# Side-chain replacements in a nanobody designed against MsrB

The target is peptide methionine sulfoxide reductase MsrB.

Target sequence: MKYTKEDLKKKLTHEQYYVTQTCGTEAPFQNEYWDNKESGIYVDILTGKPLFASIDKFDSGTGWPSFIKPIEKEIIEEKNDLSFGIKRIEVKSKSSGSHLGHLFKDGPKPTGLRYCINSAALQFIHKKDFTNKGYAKYLKLFKEASNE

Starting nanobody, numbered sequentially along the chain: QVQLVESGGGLVQAGGSLRLSCAASGRTFSLKAYGWFRQAPGKEREIVGAIIGILGITYYADSVRGRVTISRDYAQNTVYLQMNSLKPEDTAVYYCAAEEFFELYSDNPEKYMKYWGQGTQVTVSS

Predicted complex (target, then binder):
Amino acid sequence: MKYTKEDLKKKLTHEQYYVTQTCGTEAPFQNEYWDNKESGIYVDILTGKPLFASIDKFDSGTGWPSFIKPIEKEIIEEKNDLSFGIKRIEVKSKSSGSHLGHLFKDGPKPTGLRYCINSAALQFIHKKDFTNKGYAKYLKLFKEASNE
Amino acid sequence: QVQLVESGGGLVQAGGSLRLSCAASGRTFSLKAYGWFRQAPGKEREIVGAIIGILGITYYADSVRGRVTISRDYAQNTVYLQMNSLKPEDTAVYYCAAEEFFELYSDNPEKYMKYWGQGTQVTVSS
Repeated sequence: MKYTKEDLKKKLTHEQYYVTQTCGTEAPFQNEYWDNKESGIYVDILTGKPLFASIDKFDSGTGWPSFIKPIEKEIIEEKNDLSFGIKRIEVKSKSSGSHLGHLFKDGPKPTGLRYCINSAALQFIHKKDFTNKGYAKYLKLFKEASNE
Repeated sequence: QVQLVESGGGLVQAGGSLRLSCAASGRTFSLKAYGWFRQAPGKEREIVGAIIGILGITYYADSVRGRVTISRDYAQNTVYLQMNSLKPEDTAVYYCAAEEFFELYSDNPEKYMKYWGQGTQVTVSS
């Protein structure tokens, strides 16, 4: 089942709608999460499904939040985007069908990948809020050699 | 380890209103989607509507759009289905269902619901 346009326009900001529903791109360096360094996860703004984690985020210098990989590959759809003069890989959320951004192969090790994502498609959940917001099972992403 | 219990069903005259409740207990904080479904005698179970995600975006089936409202009370862990302008065709057993995350691309949203209540009967008399 799909959301209606009316339902989405009531809940989403103009920028959130523009990015997720019409494949828009935010301005570089003028979006919520390009410089966010806090520990947590980035979830789908529509469904709340976790998409990216801060441990996979890096400063790409491009002005958009950038990640070396998603939390799980199965939550992302990758499609060829044959924009005029440039071949790119579009990244979409499987849970919502939302446009997220693009995938590039110029990223850092270990993956060599750069998921360049629009902040307006995401909601950041601080690690401190995981339990209270129903994301407690994702705390394990931030444990390294934890006992108990 | 989630339990869903529907209440508020009963007999109502056509044109009337009824509010159903779905009380959730157990590990409910991870649930990001709640749906209401109904099954009329001799018919397949169908979605009535859903409330989804962190923004609480609602969806309603065309057969009930404009006549129903889904809302959620986070403090009481309860989801409501407000039904107005009821018709005899709305007579059915109504079920609450829930899931951690709702998949929007499927034509069969019932398939993705992990937890189900026992149902509550709504009967609309002419």

All structures and effects on binding described here are computed, and only experiments could confirm them.

## 1. Positions 52, 102, 104 and 109

Replacing Ile52 with Leu in CDR2, and Phe102 with Asp, Leu104 with Phe and Pro109 with Ala in CDR3, is predicted to weaken binding greatly relative to the starting design, which remains the reference. There, Leu104 lies against target Tyr3, Thr47, Ser95 and Ser96, and Ile52 also meets target Tyr3. The variant cannot be placed reliably, so no individual replacement can be blamed.

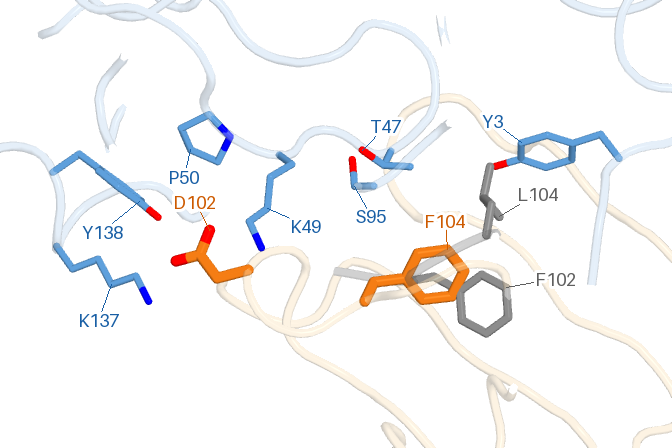
Leu104 to Phe and Phe102 to Asp, overlaid on the reference pose near target Tyr3, Thr47 and Ser95, with old side chains gray, new ones orange and target residues blue. The close-ups each come from a single predicted structure, whose polar contacts are dashed; some don't hold up in repeat predictions, and the text doesn't count them.

## 2. Positions 52 and 102

With Ile52 and Phe102 both changed to Tyr, the modelled interface deteriorates sharply. In the reference, Ile52 rests on target Tyr3, while Phe102 grazes target Met1, Thr47 and Ser95. No dependable pose emerges; the added bulk or hydroxyl groups may be hard to accommodate.

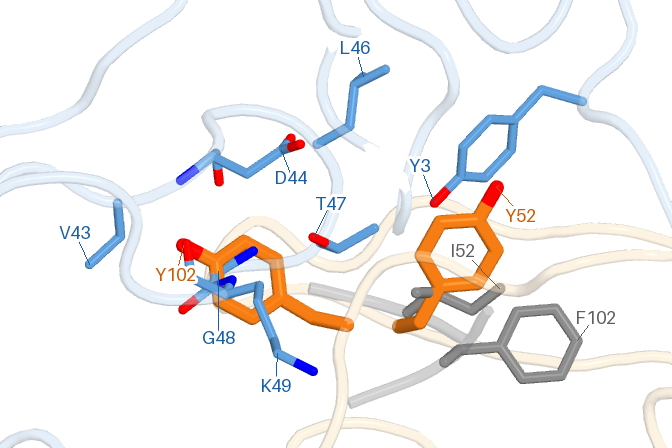
Phe102 to Tyr and Ile52 to Tyr, overlaid on the reference pose near target Tyr3, Leu46 and Thr47.

## 3. Positions 101, 102, 105 and 106

The CDR3 replacements Phe101 to Val, Phe102 to Leu, Tyr105 to His and Ser106 to Arg are together predicted to be highly damaging. The reference's Phe101 covers target Gly48, Lys49, Pro50 and Tyr135, and its Ser106 forms a main-chain hydrogen bond with target Met1. Valine could cover less of that surface, but the variant's uncertain placement leaves the cause open.

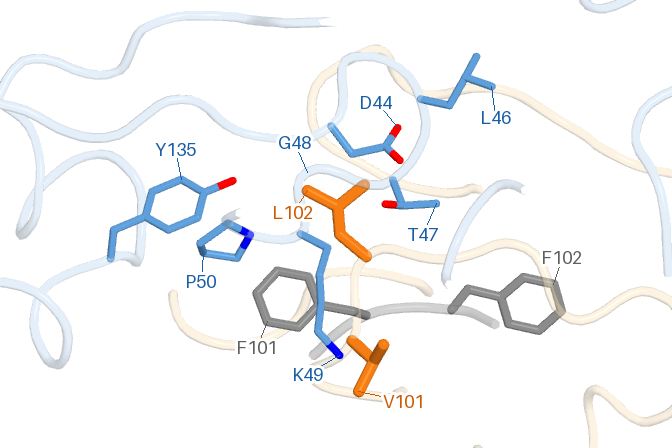
Phe101 to Val and Phe102 to Leu, overlaid on the reference pose near target Gly48, Lys49, Pro50 and Tyr135.

## 4. Positions 56 and 109

Gly56 to Glu in CDR2, with Pro109 to Leu, is predicted to impair binding. The original residues only brush target Lys11 and Met1, respectively. Glutamate could in principle pair with the lysine, but there is no trustworthy pose to support this. Both replacements also alter backbone flexibility, which may matter.

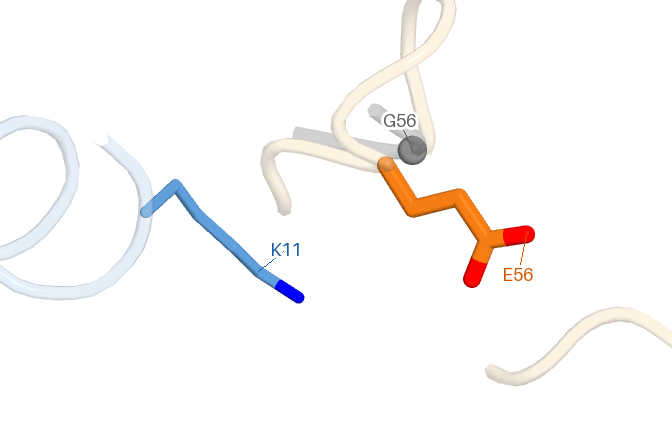
Gly56 to Glu, shown with target Lys11.

## 5. Positions 29, 53, 55 and 100

Combining Phe29 to Leu, Gly53 to Ala, Leu55 to His and Glu100 to Asp is computed to be very unfavorable. In the reference, Glu100 forms a salt bridge with target Lys137, Phe29 meets target Gly134, and Gly53 and Leu55 skim the surface around target Ile45 to Gly48. A shorter acid or a crowded CDR2 could be responsible, although the pose is too uncertain to tell.

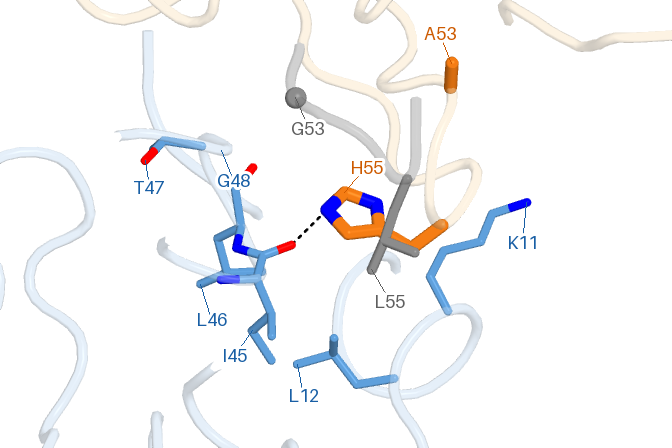
Leu55 to His and Gly53 to Ala, shown with target Lys11, Leu12 and Ile45 to Gly48.

## 6. Position 29

Phe29 to Thr in CDR1 is predicted to strengthen binding, and the variant becomes the reference. Where phenylalanine pressed on target Gly134, threonine lightly touches target Thr131 through Gly134, and the binder's Ser30 now settles against that glycine. A small polar side chain probably suits this largely polar stretch and lets its neighbor approach.

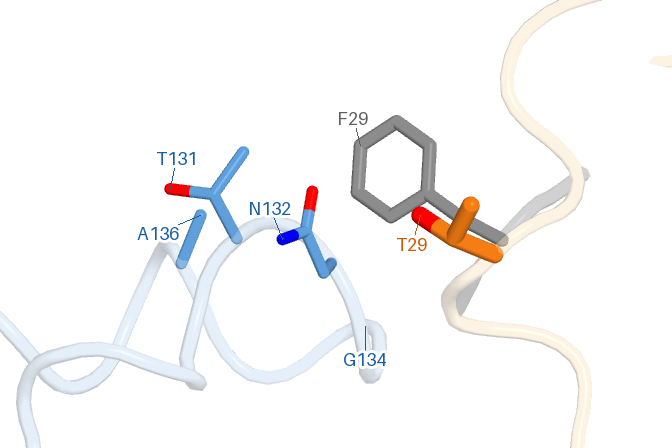
Phe29 to Thr, shown with target Thr131, Asn132 and Gly134.

## 7. Positions 29, 56, 102 and 103

Upon changing Thr29 to Ser, Gly56 to Ser, Phe102 to Leu and Glu103 to Asp, the modelled interface improves greatly, and all are carried forward. Ser29 keeps the light contacts of threonine, and Ser56 retains a backbone hydrogen bond to target Lys11. Leu102 now lies against target Met1, and Asp103 sits more firmly on target Ser95.

The binder also gains packing of Tyr59 on target Lys2 and Tyr105 on target Tyr3, plus a backbone hydrogen bond from Leu104 to that same Tyr3. A closer fit around the target's N-terminus may explain the gain, though no replacement is tested alone.

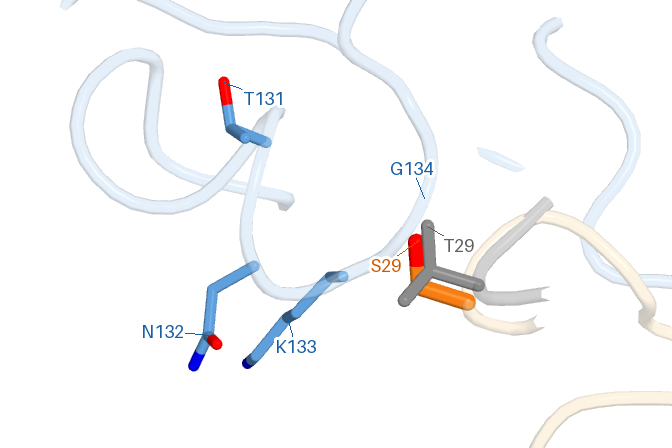
Thr29 to Ser, shown with target Thr131 through Gly134.

## 8. Position 59

Tyr59 to Glu in CDR2 is predicted to weaken binding severely. The tyrosine lies across target Met1, Lys2 and Tyr3, whereas glutamate makes no stable contact. The binder shifts, and its Ser30, Phe101 and Leu102 lose packing on target Gly134, Tyr135 and Met1, respectively. The ring thus appears to anchor the pose in a way that a flexible acid cannot.

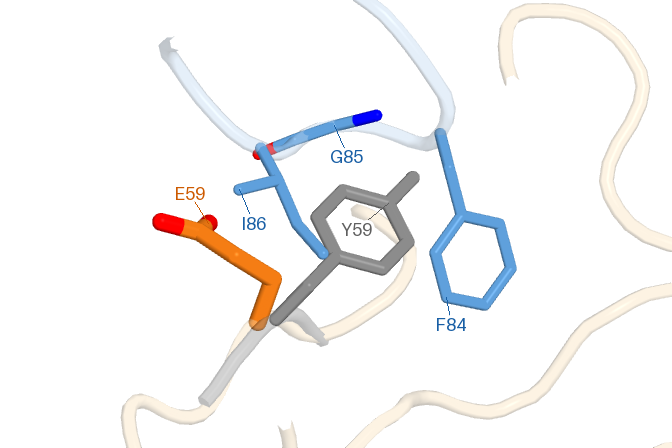
Tyr59 to Glu, with the old binder overlaid on the new pose, near target Phe84, Gly85 and Ile86.

## 9. Positions 29, 53, 58 and 104

The set Ser29 to Asp, Gly53 to Gln, Thr58 to Ala and Leu104 to Phe is computed to be strongly unfavorable. Phe104 still packs on target Tyr3 and Ser96 but lacks leucine's backbone hydrogen bonds to target Tyr3 and Ser95. Gln53 loses glycine's light contact with the target, and the binder's Ser56 no longer bonds to target Lys11. These losses plausibly outweigh the new packing elsewhere.

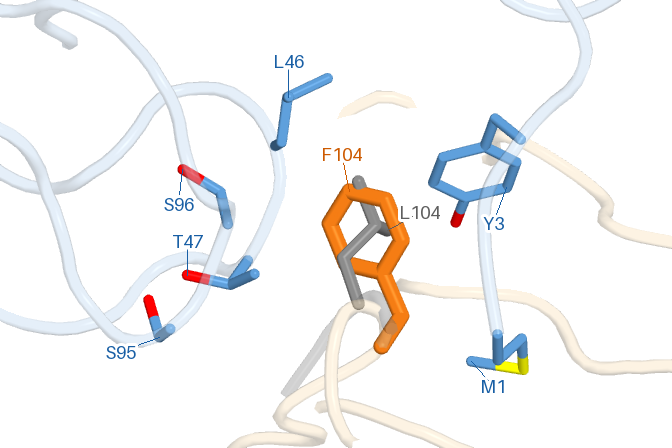
Leu104 to Phe, shown with target Met1, Tyr3, Thr47, Ser95 and Ser96.

## 10. Positions 99 and 101

Glu99 to Ala with Phe101 to Tyr is predicted to be advantageous, and this variant becomes the reference. Neither residue at position 99 engages the target steadily, and Tyr101 covers target Gly48, Lys49, Pro50 and Tyr135 just as phenylalanine does. The contacts therefore neither explain the gain nor assign it to either replacement.

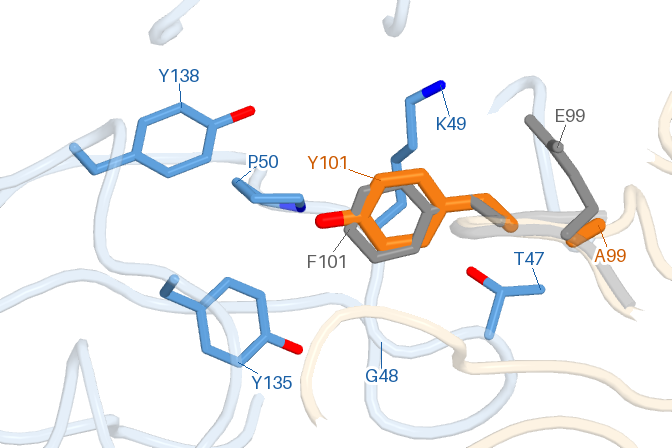
Phe101 to Tyr and Glu99 to Ala, shown with target Gly48, Lys49, Pro50 and Tyr135.

## 11. Positions 58 and 103

When Thr58 becomes Ala and Asp103 becomes Tyr, the modelled interface deteriorates substantially. Tyr103 reaches target Lys94 as well as Ser95, and position 58 trades a faint contact with target Tyr3 for one with target Asp7. Despite some gains elsewhere, the binder's Ser30, Ser56 and Ile57 lose their interactions with target Gly134, Lys11 and Leu46, respectively. CDR1 and CDR2 may be seated less well.

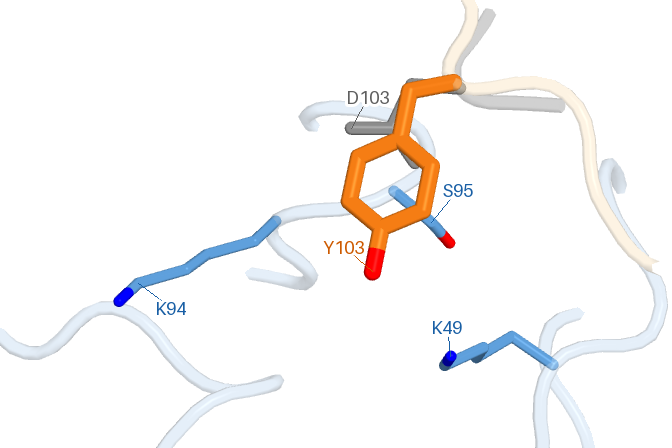
Asp103 to Tyr, shown with target Lys49, Lys94 and Ser95.

## 12. Positions 29 and 102

Ser29 to Ala with Leu102 to Pro is predicted to impair binding markedly. Ala29 keeps serine's light contacts, but Pro102 rests on target Thr47 instead of Met1. The binder also loses the packing of Ile52 on target Thr47 and Leu55 on target Ile45, and the hydrogen bond from framework Arg65 to the target's Lys2 backbone. Proline may distort CDR3, although its effect is not isolated.

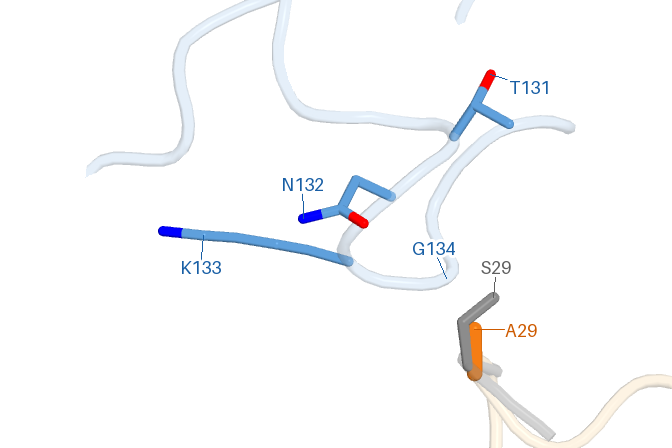
Ser29 to Ala, shown with target Thr131 through Gly134.

## 13. Positions 29, 30, 106 and 109

Together, Ser29 to Phe, Ser30 to Asp, Ser106 to Gly and Pro109 to Met are predicted to be very damaging. Phe29 again occupies target Gly134, which Asp30 only grazes, echoing the arrangement before trial 6. Gly106 loses the main-chain hydrogen bond to target Met1, and Met109 meets target Tyr3 where proline met Met1. The binder's Tyr101 also leaves target Tyr135, so the cost is probably spread across the interface.

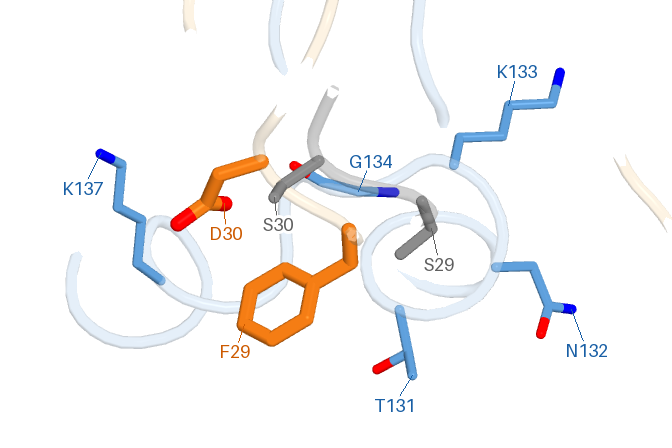
Ser29 to Phe and Ser30 to Asp, shown with target Thr131 through Gly134 and Lys137.

## 14. Position 54

Ile54 to Leu in CDR2 is predicted to be tolerated, with essentially no change, and the reference keeps isoleucine. Both isomers lie against Gln123 on a target strand, suggesting that the exact branching matters little here.

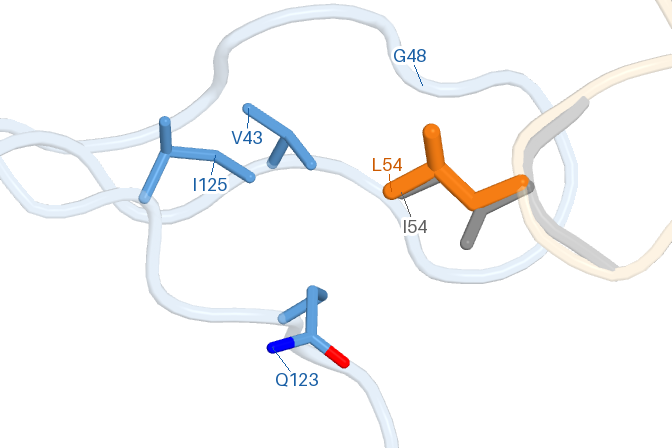
Ile54 to Leu, shown with target Val43, Gly48, Gln123 and Ile125.

## 15. Position 101

Tyr101 to Ile is predicted to weaken binding greatly. The tyrosine spans target Gly48, Lys49, Pro50 and Tyr135, whereas the isoleucine variant finds no reliable pose. Since phenylalanine makes the same contacts as tyrosine, this patch probably needs a flat aromatic ring rather than hydrophobicity alone.

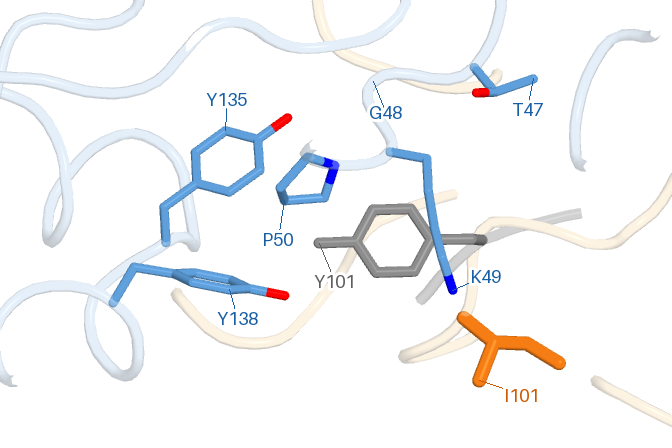
Tyr101 to Ile, shown with target Gly48, Lys49, Pro50 and Tyr135.

## Resulting design and target preferences

The best design is that of trial 10, which has a confidently modelled interface and is predicted to bind far better than the start. It carries Phe29 to Ser, Gly56 to Ser, Glu99 to Ala, Phe101 to Tyr, Phe102 to Leu and Glu103 to Asp.

Final sequence: QVQLVESGGGLVQAGGSLRLSCAASGRTSSLKAYGWFRQAPGKEREIVGAIIGILSITYYADSVRGRVTISRDYAQNTVYLQMNSLKPEDTAVYYCAAAEYLDLYSDNPEKYMKYWGQGTQVTVSS

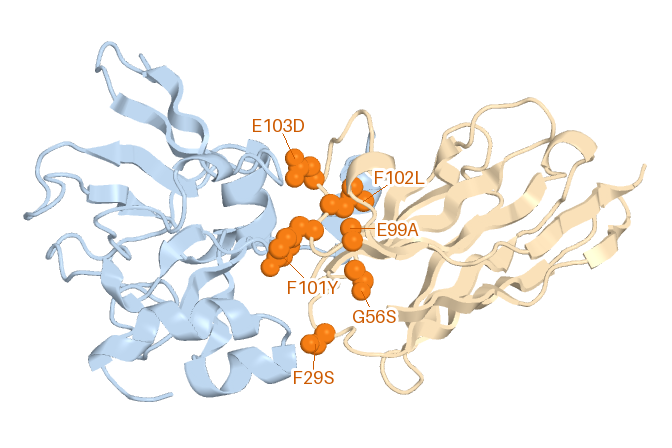
The final complex, with the target pale blue, the binder pale orange and side chains that differ from the start as orange spheres.

The predictions favor aromatic rings at binder position 59, over target Met1 to Tyr3, and at 101, over target Gly48 to Pro50 and Tyr135. They favor a small polar residue at 29, which leaves room for binder Ser30 against target Gly134, and accept either Ile or Leu at 54. The preferred design also holds the target's N-terminal region and Ser95 through Leu102, Asp103, Tyr105 and the backbone hydrogen bonds of Leu104 and Ser106, while Ser56 and Ile57 engage target Lys11.

The clearest choices to avoid are glutamate at binder position 59, isoleucine at 101 and phenylalanine at 29. Proline at 102, aromatic residues at 103 or 104, and replacements of Ile52, Gly53, Thr58, Ser106 or Pro109 appear only in combinations computed to be unfavorable, so they warrant caution although their individual effects remain unresolved.